The target was a transposase IS200-like domain-containing protein from the FCB group.

Target sequence: MSTYTQFLYQLVFGSKDHSAFLSSKNREILFAYIAGILKNKSCHSYIVGGAVNHIHIITHIHPTICPAYLNKDIKEATHAMICRERSLFQNFPGWQVGYSGFTYHISSKQPLIKYVMNQEEHHKSVSFKDELISMLKENDIEYKEEYLFI

Starting binder: GRRLSPAERRARMARMREFFARERMDEDAEEFLDLLEKMVERGEITAERAEMFVEALLERRGRNVEEFRRFLRQ

All structures were computed rather than measured, and each change in binding reflects how a prediction model rated that variant's interface.

## Variant 1: Arg60 to Lys

Replacing Arg60 with Lys in the binder's third helix was expected to reduce affinity greatly. Arginine had formed a salt bridge with target Glu28, packed against target Phe31 and Ala32, and hydrogen-bonded to the backbone of target Val48. The variant could not be placed reliably, suggesting that charge alone was no substitute for arginine's broad guanidinium group. The starting design remained the template.

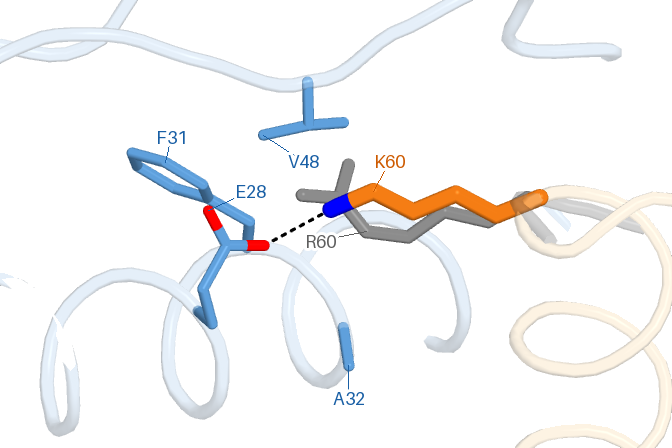
Binder Arg60 to Lys near target Glu28, Phe31, Ala32 and Val48, with the old side chain gray, the new one orange and target residues blue. Dashes in these pictures mark polar contacts in a single prediction; the discussion ignores those that don't recur across predictions.

## Variant 2: Met39 to Tyr

Met39 to Tyr, in helix 2, left predicted affinity about the same and was not kept. Methionine had touched target Tyr33, while the larger tyrosine also reached Met81, Arg84 and Glu85, hydrogen-bonding to the last. However, binder Arg42 lost its contacts with Arg84 and Glu85, so gains and losses may have cancelled.

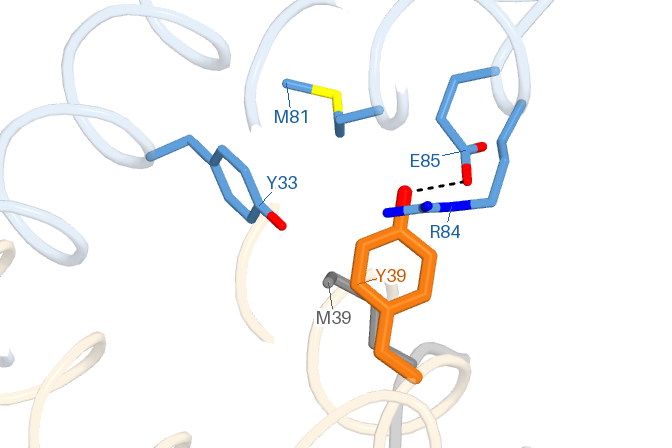
Binder Met39 to Tyr with target Tyr33, Met81, Arg84 and Glu85.

## Variant 3: Lys38 to His

Changing Lys38 to His in helix 2 was expected to reduce affinity. Lysine had made a salt bridge with target Glu85, whereas histidine, shorter and mostly uncharged, held no consistent contact. The template kept its lysine.

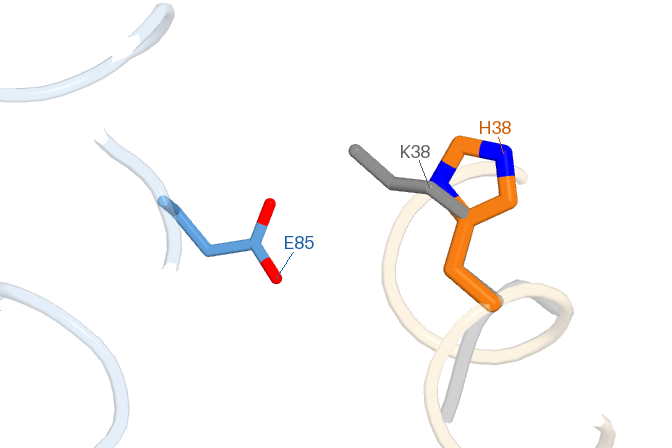
Binder Lys38 to His beside target Glu85.

## Variant 4: Lys38 to Ile

With Lys38 to Ile, affinity was expected to fall sharply, and no dependable binding pose emerged. Isoleucine cannot pair with target Glu85. Together with the histidine result, this suggested that the position needed a long, positively charged side chain.

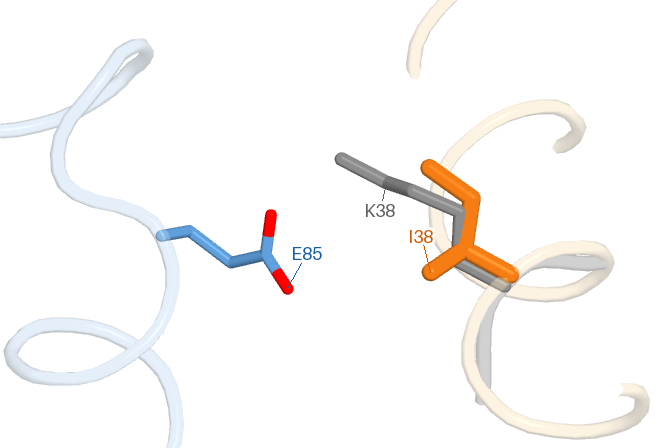
Binder Lys38 to Ile, overlaid on the template's pose, beside target Glu85.

## Variant 5: Glu31 to Ala

Little change in affinity was expected from Glu31 to Ala in helix 2. The salt bridge to target Lys25 disappeared, and alanine touched target Ile29, which binder Phe32 no longer did. Unlike the bridge from Lys38, this one appeared dispensable, but the template stayed unchanged.

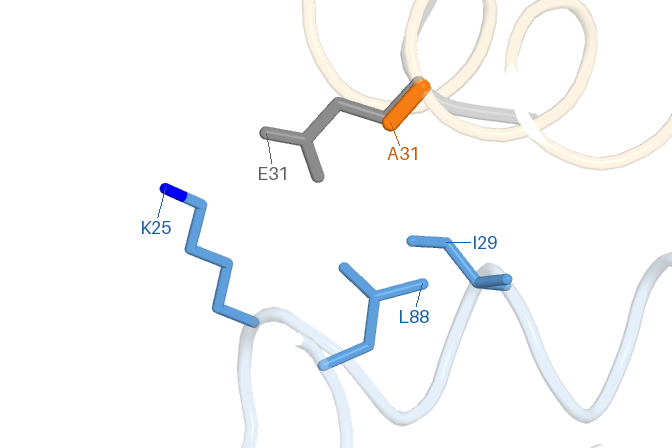
Binder Glu31 to Ala with target Lys25, Ile29 and Leu88.

## Variant 6: Arg42 to Asn

Arg42 to Asn, also in helix 2, was expected to reduce affinity severely and was dropped. Arginine had bridged to target Glu85 and lain against target Arg84 despite their like charges. The model found no convincing arrangement with asparagine, which was probably too short and lacked the charge for that role.

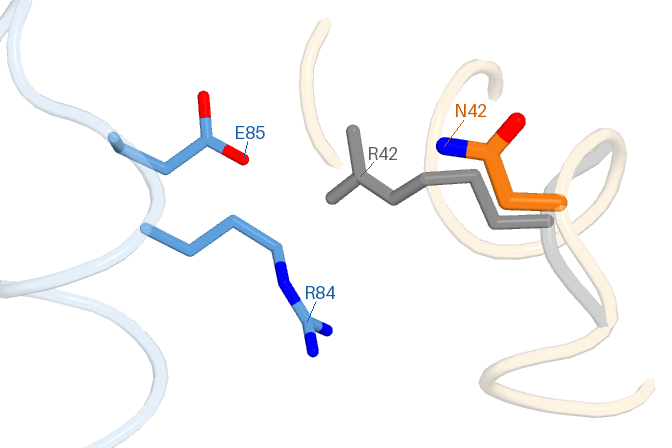
Binder Arg42 to Asn, overlaid on the template's pose, near target Arg84 and Glu85.

## Variant 7: Arg49 to Glu

Replacing Arg49 with Glu in helix 3 was expected to enhance affinity. Both residues rested against target Asn40, but glutamate added a backbone hydrogen bond to it, while binder Phe32 lost contact with target Ile29. The new bond may explain the gain, perhaps helped by removing positive charge from the helix facing target Lys39. This variant became the template.

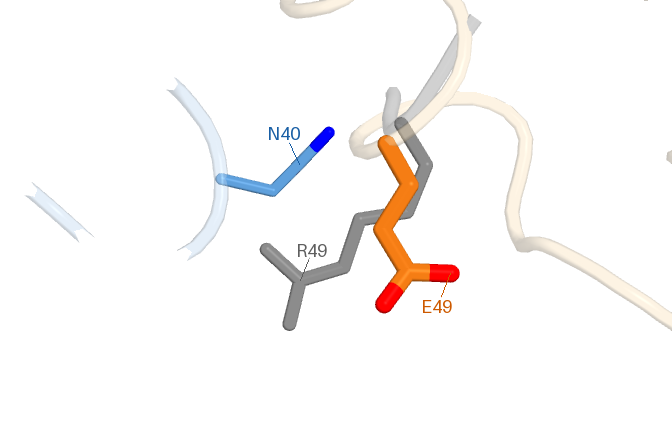
Binder Arg49 to Glu beside target Asn40.

## Variant 8: Met52 to Gly

Met52 to Gly in helix 3 made no appreciable difference to expected affinity. Methionine had leaned on target Lys39 and Asn40, which glycine only grazed. That packing apparently contributed little, though the replacement was not adopted here.

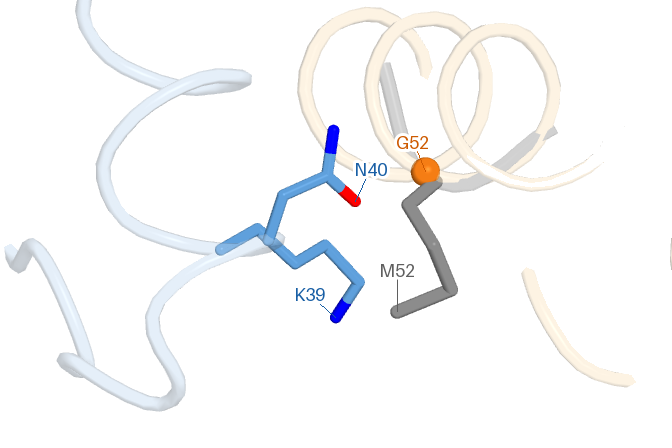
Binder Met52 to Gly near target Lys39 and Asn40.

## Variant 9: Leu35 to Lys

A large reduction in affinity was expected for Leu35 to Lys in helix 2, so it was discarded. Leucine had nestled against target Met81 and Glu85, and with lysine the binder's placement became uncertain. Although Glu85 offered an opposite charge, the spot seemed to call for nonpolar packing.

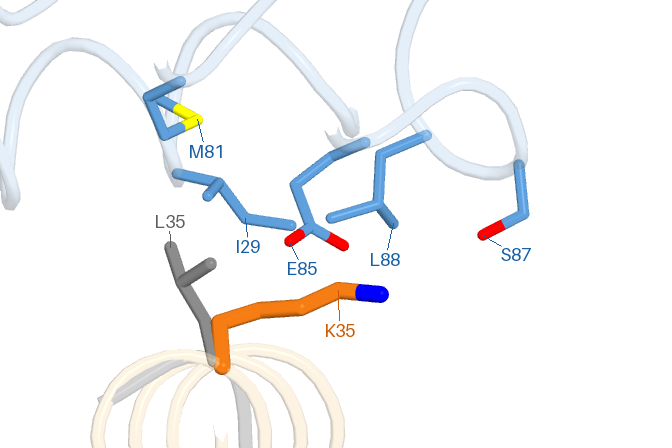
Binder Leu35 to Lys, overlaid on the template's pose, with target Ile29, Met81, Glu85, Ser87 and Leu88.

## Variant 10: Leu35 to Phe

Leu35 to Phe was expected to reduce affinity substantially. The ring kept the contacts with target Met81 and Glu85 and added Tyr33, while a salt bridge between binder Asp28 and target Lys25 was lost. These contacts did not readily explain so large a drop. Leucine's shape may have mattered as much as its hydrophobicity, and it stayed.

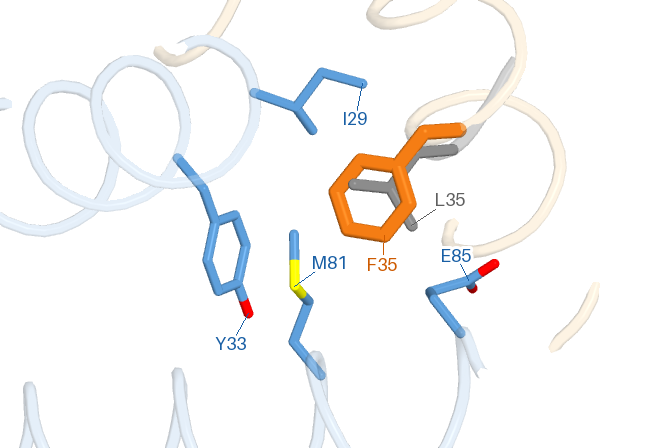
Binder Leu35 to Phe with target Ile29, Tyr33, Met81 and Glu85.

## Variant 11: Phe32 to Ser

Swapping Phe32 for Ser in helix 2 brought a steep fall in predicted affinity. The phenyl ring had covered target Ala32 and Tyr33, and the variant lacked a credible docked position. Small, polar serine presumably left that hydrophobic surface uncovered. The template retained Phe32.

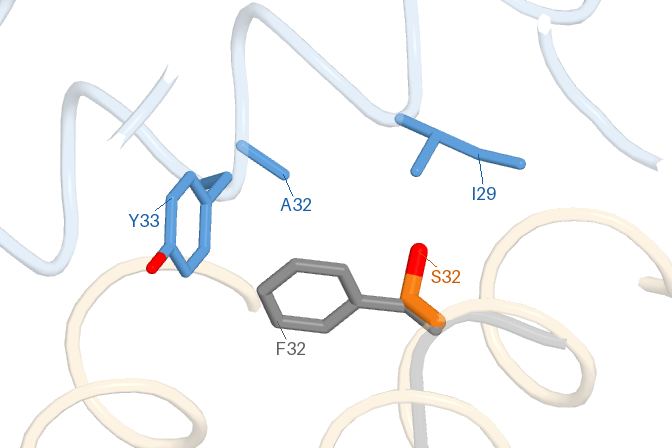
Binder Phe32 to Ser, overlaid on the template's pose, near target Ile29, Ala32 and Tyr33.

## Variant 12: Phe53 to His

Affinity was expected to rise with Phe53 to His in helix 3. Histidine sat against the same target residues, Tyr33, Gly36 and Ile37, so the contacts alone did not account for the gain. A smaller, more polar ring may have suited the backbone left accessible around Gly36. His53 joined Glu49 in the template.

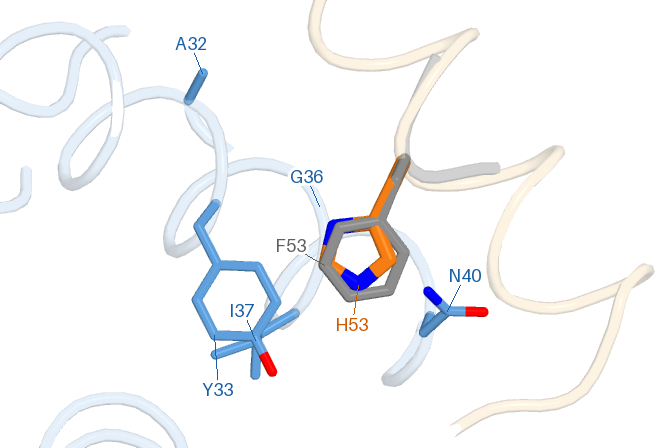
Binder Phe53 to His with target Ala32, Tyr33, Gly36, Ile37 and Asn40.

## Variant 13: Glu49 to Pro

Glu49 to Pro was expected to reduce affinity drastically and was set aside. Glutamate had provided packing and a backbone hydrogen bond to target Asn40, whereas the proline variant had no well-defined pose. Proline lacks a backbone NH and restricts helix geometry, either of which could have disrupted that contact.

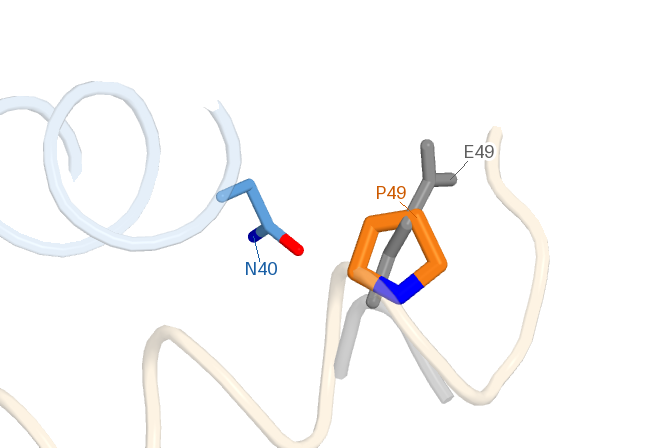
Binder Glu49 to Pro, overlaid on the template's pose, beside target Asn40.

## Variant 14: Arg60 to Lys

On the template carrying Glu49 and His53, Arg60 to Lys was expected to reduce affinity, though less severely than before. Lysine preserved the salt bridge to target Glu28 but lost the packing on target Phe31 and Ala32 and the hydrogen bond to Val48. This supported the inference that arginine supplied more than charge, and it was retained.

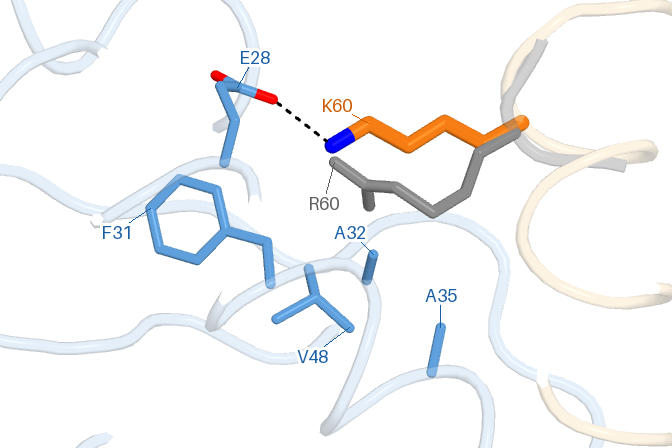
Binder Arg60 to Lys with target Glu28, Phe31, Ala32, Ala35 and Val48.

## Variant 15: Glu49 to Leu

Changing Glu49 to Leu lowered expected affinity by a wide margin. Leucine still touched target Asn40, but the backbone hydrogen bond vanished, and binder Arg42 stopped packing against target Arg84. Since leucine has a backbone NH too, the side chain probably influenced how the helix sat against the target. Glu49 stayed.

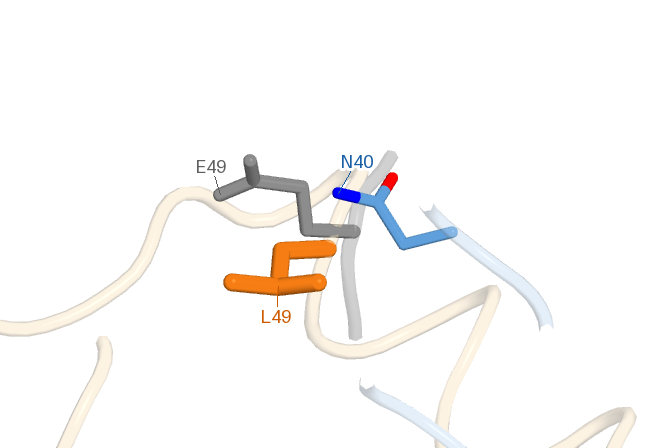
Binder Glu49 to Leu beside target Asn40.

## Variant 16: Met52 to Gly

Met52 to Gly, now alongside His53, was expected to enhance affinity and was kept. Methionine's packing on target Lys39 and Asn40 gave way to faint contact with those residues and Gly36. Binder Glu44 also stopped packing on target Arg84, although their salt bridge survived.

The same replacement had been neutral next to Phe53, so its benefit seemed to depend on its neighbor. Removing the side chain may have let helix 3 settle closer, since His53 now hydrogen-bonded to the backbone of target Tyr33.

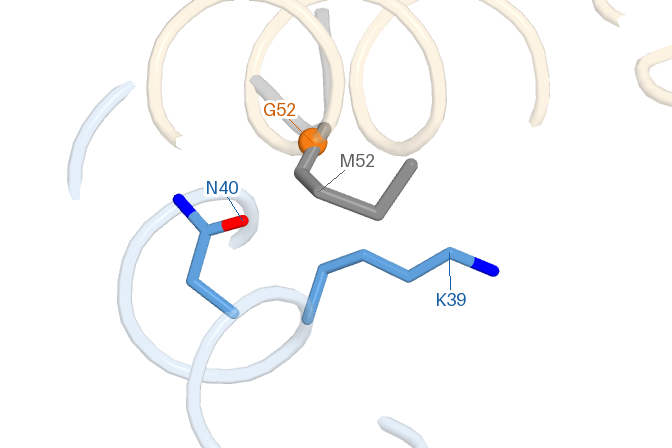
Binder Met52 to Gly near target Lys39 and Asn40.

## The resulting design

The best design combined Arg49 to Glu, Met52 to Gly and Phe53 to His. Its interface was modelled confidently, and it was expected to have much higher affinity than the starting binder.

Final binder: GRRLSPAERRARMARMREFFARERMDEDAEEFLDLLEKMVERGEITAEEAEGHVEALLERRGRNVEEFRRFLRQ

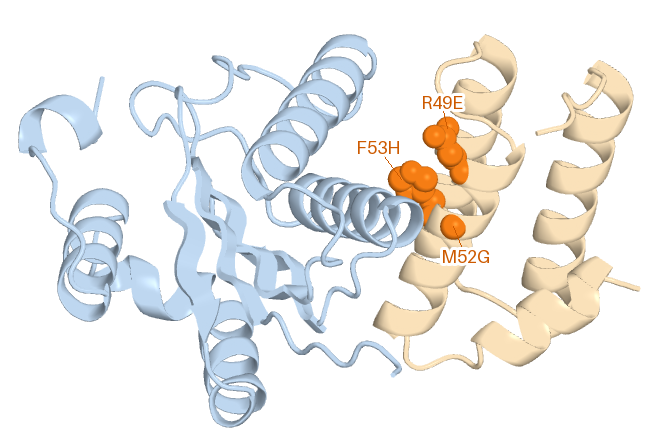
The final complex, with the target pale blue, the binder pale orange and side chains that differ from the start as orange spheres.

On binder helix 2, the predictions favored a nonpolar core, with Phe32 over target Ala32 and Tyr33, and Leu35 against target Met81. They also favored long, positive side chains at binder positions 38 and 42, both paired with target Glu85. Binder positions 31 and 39 each tolerated the one replacement tried.

On helix 3, they favored Glu49 at target Asn40, His53 against target Tyr33, Gly36 and Ile37, and glycine at 52 once that histidine was present. Position 60 called for arginine, which combined charge pairing, packing and hydrogen bonding. Binder Glu55 and Glu59 paired with target Lys39, and binder Glu44 with target Arg84, but none was tested.

The predictions argued against a small polar residue at binder position 32, charge or an aromatic ring at 35, shorter neutral residues at 38 or 42, proline or leucine at 49, and lysine at 60.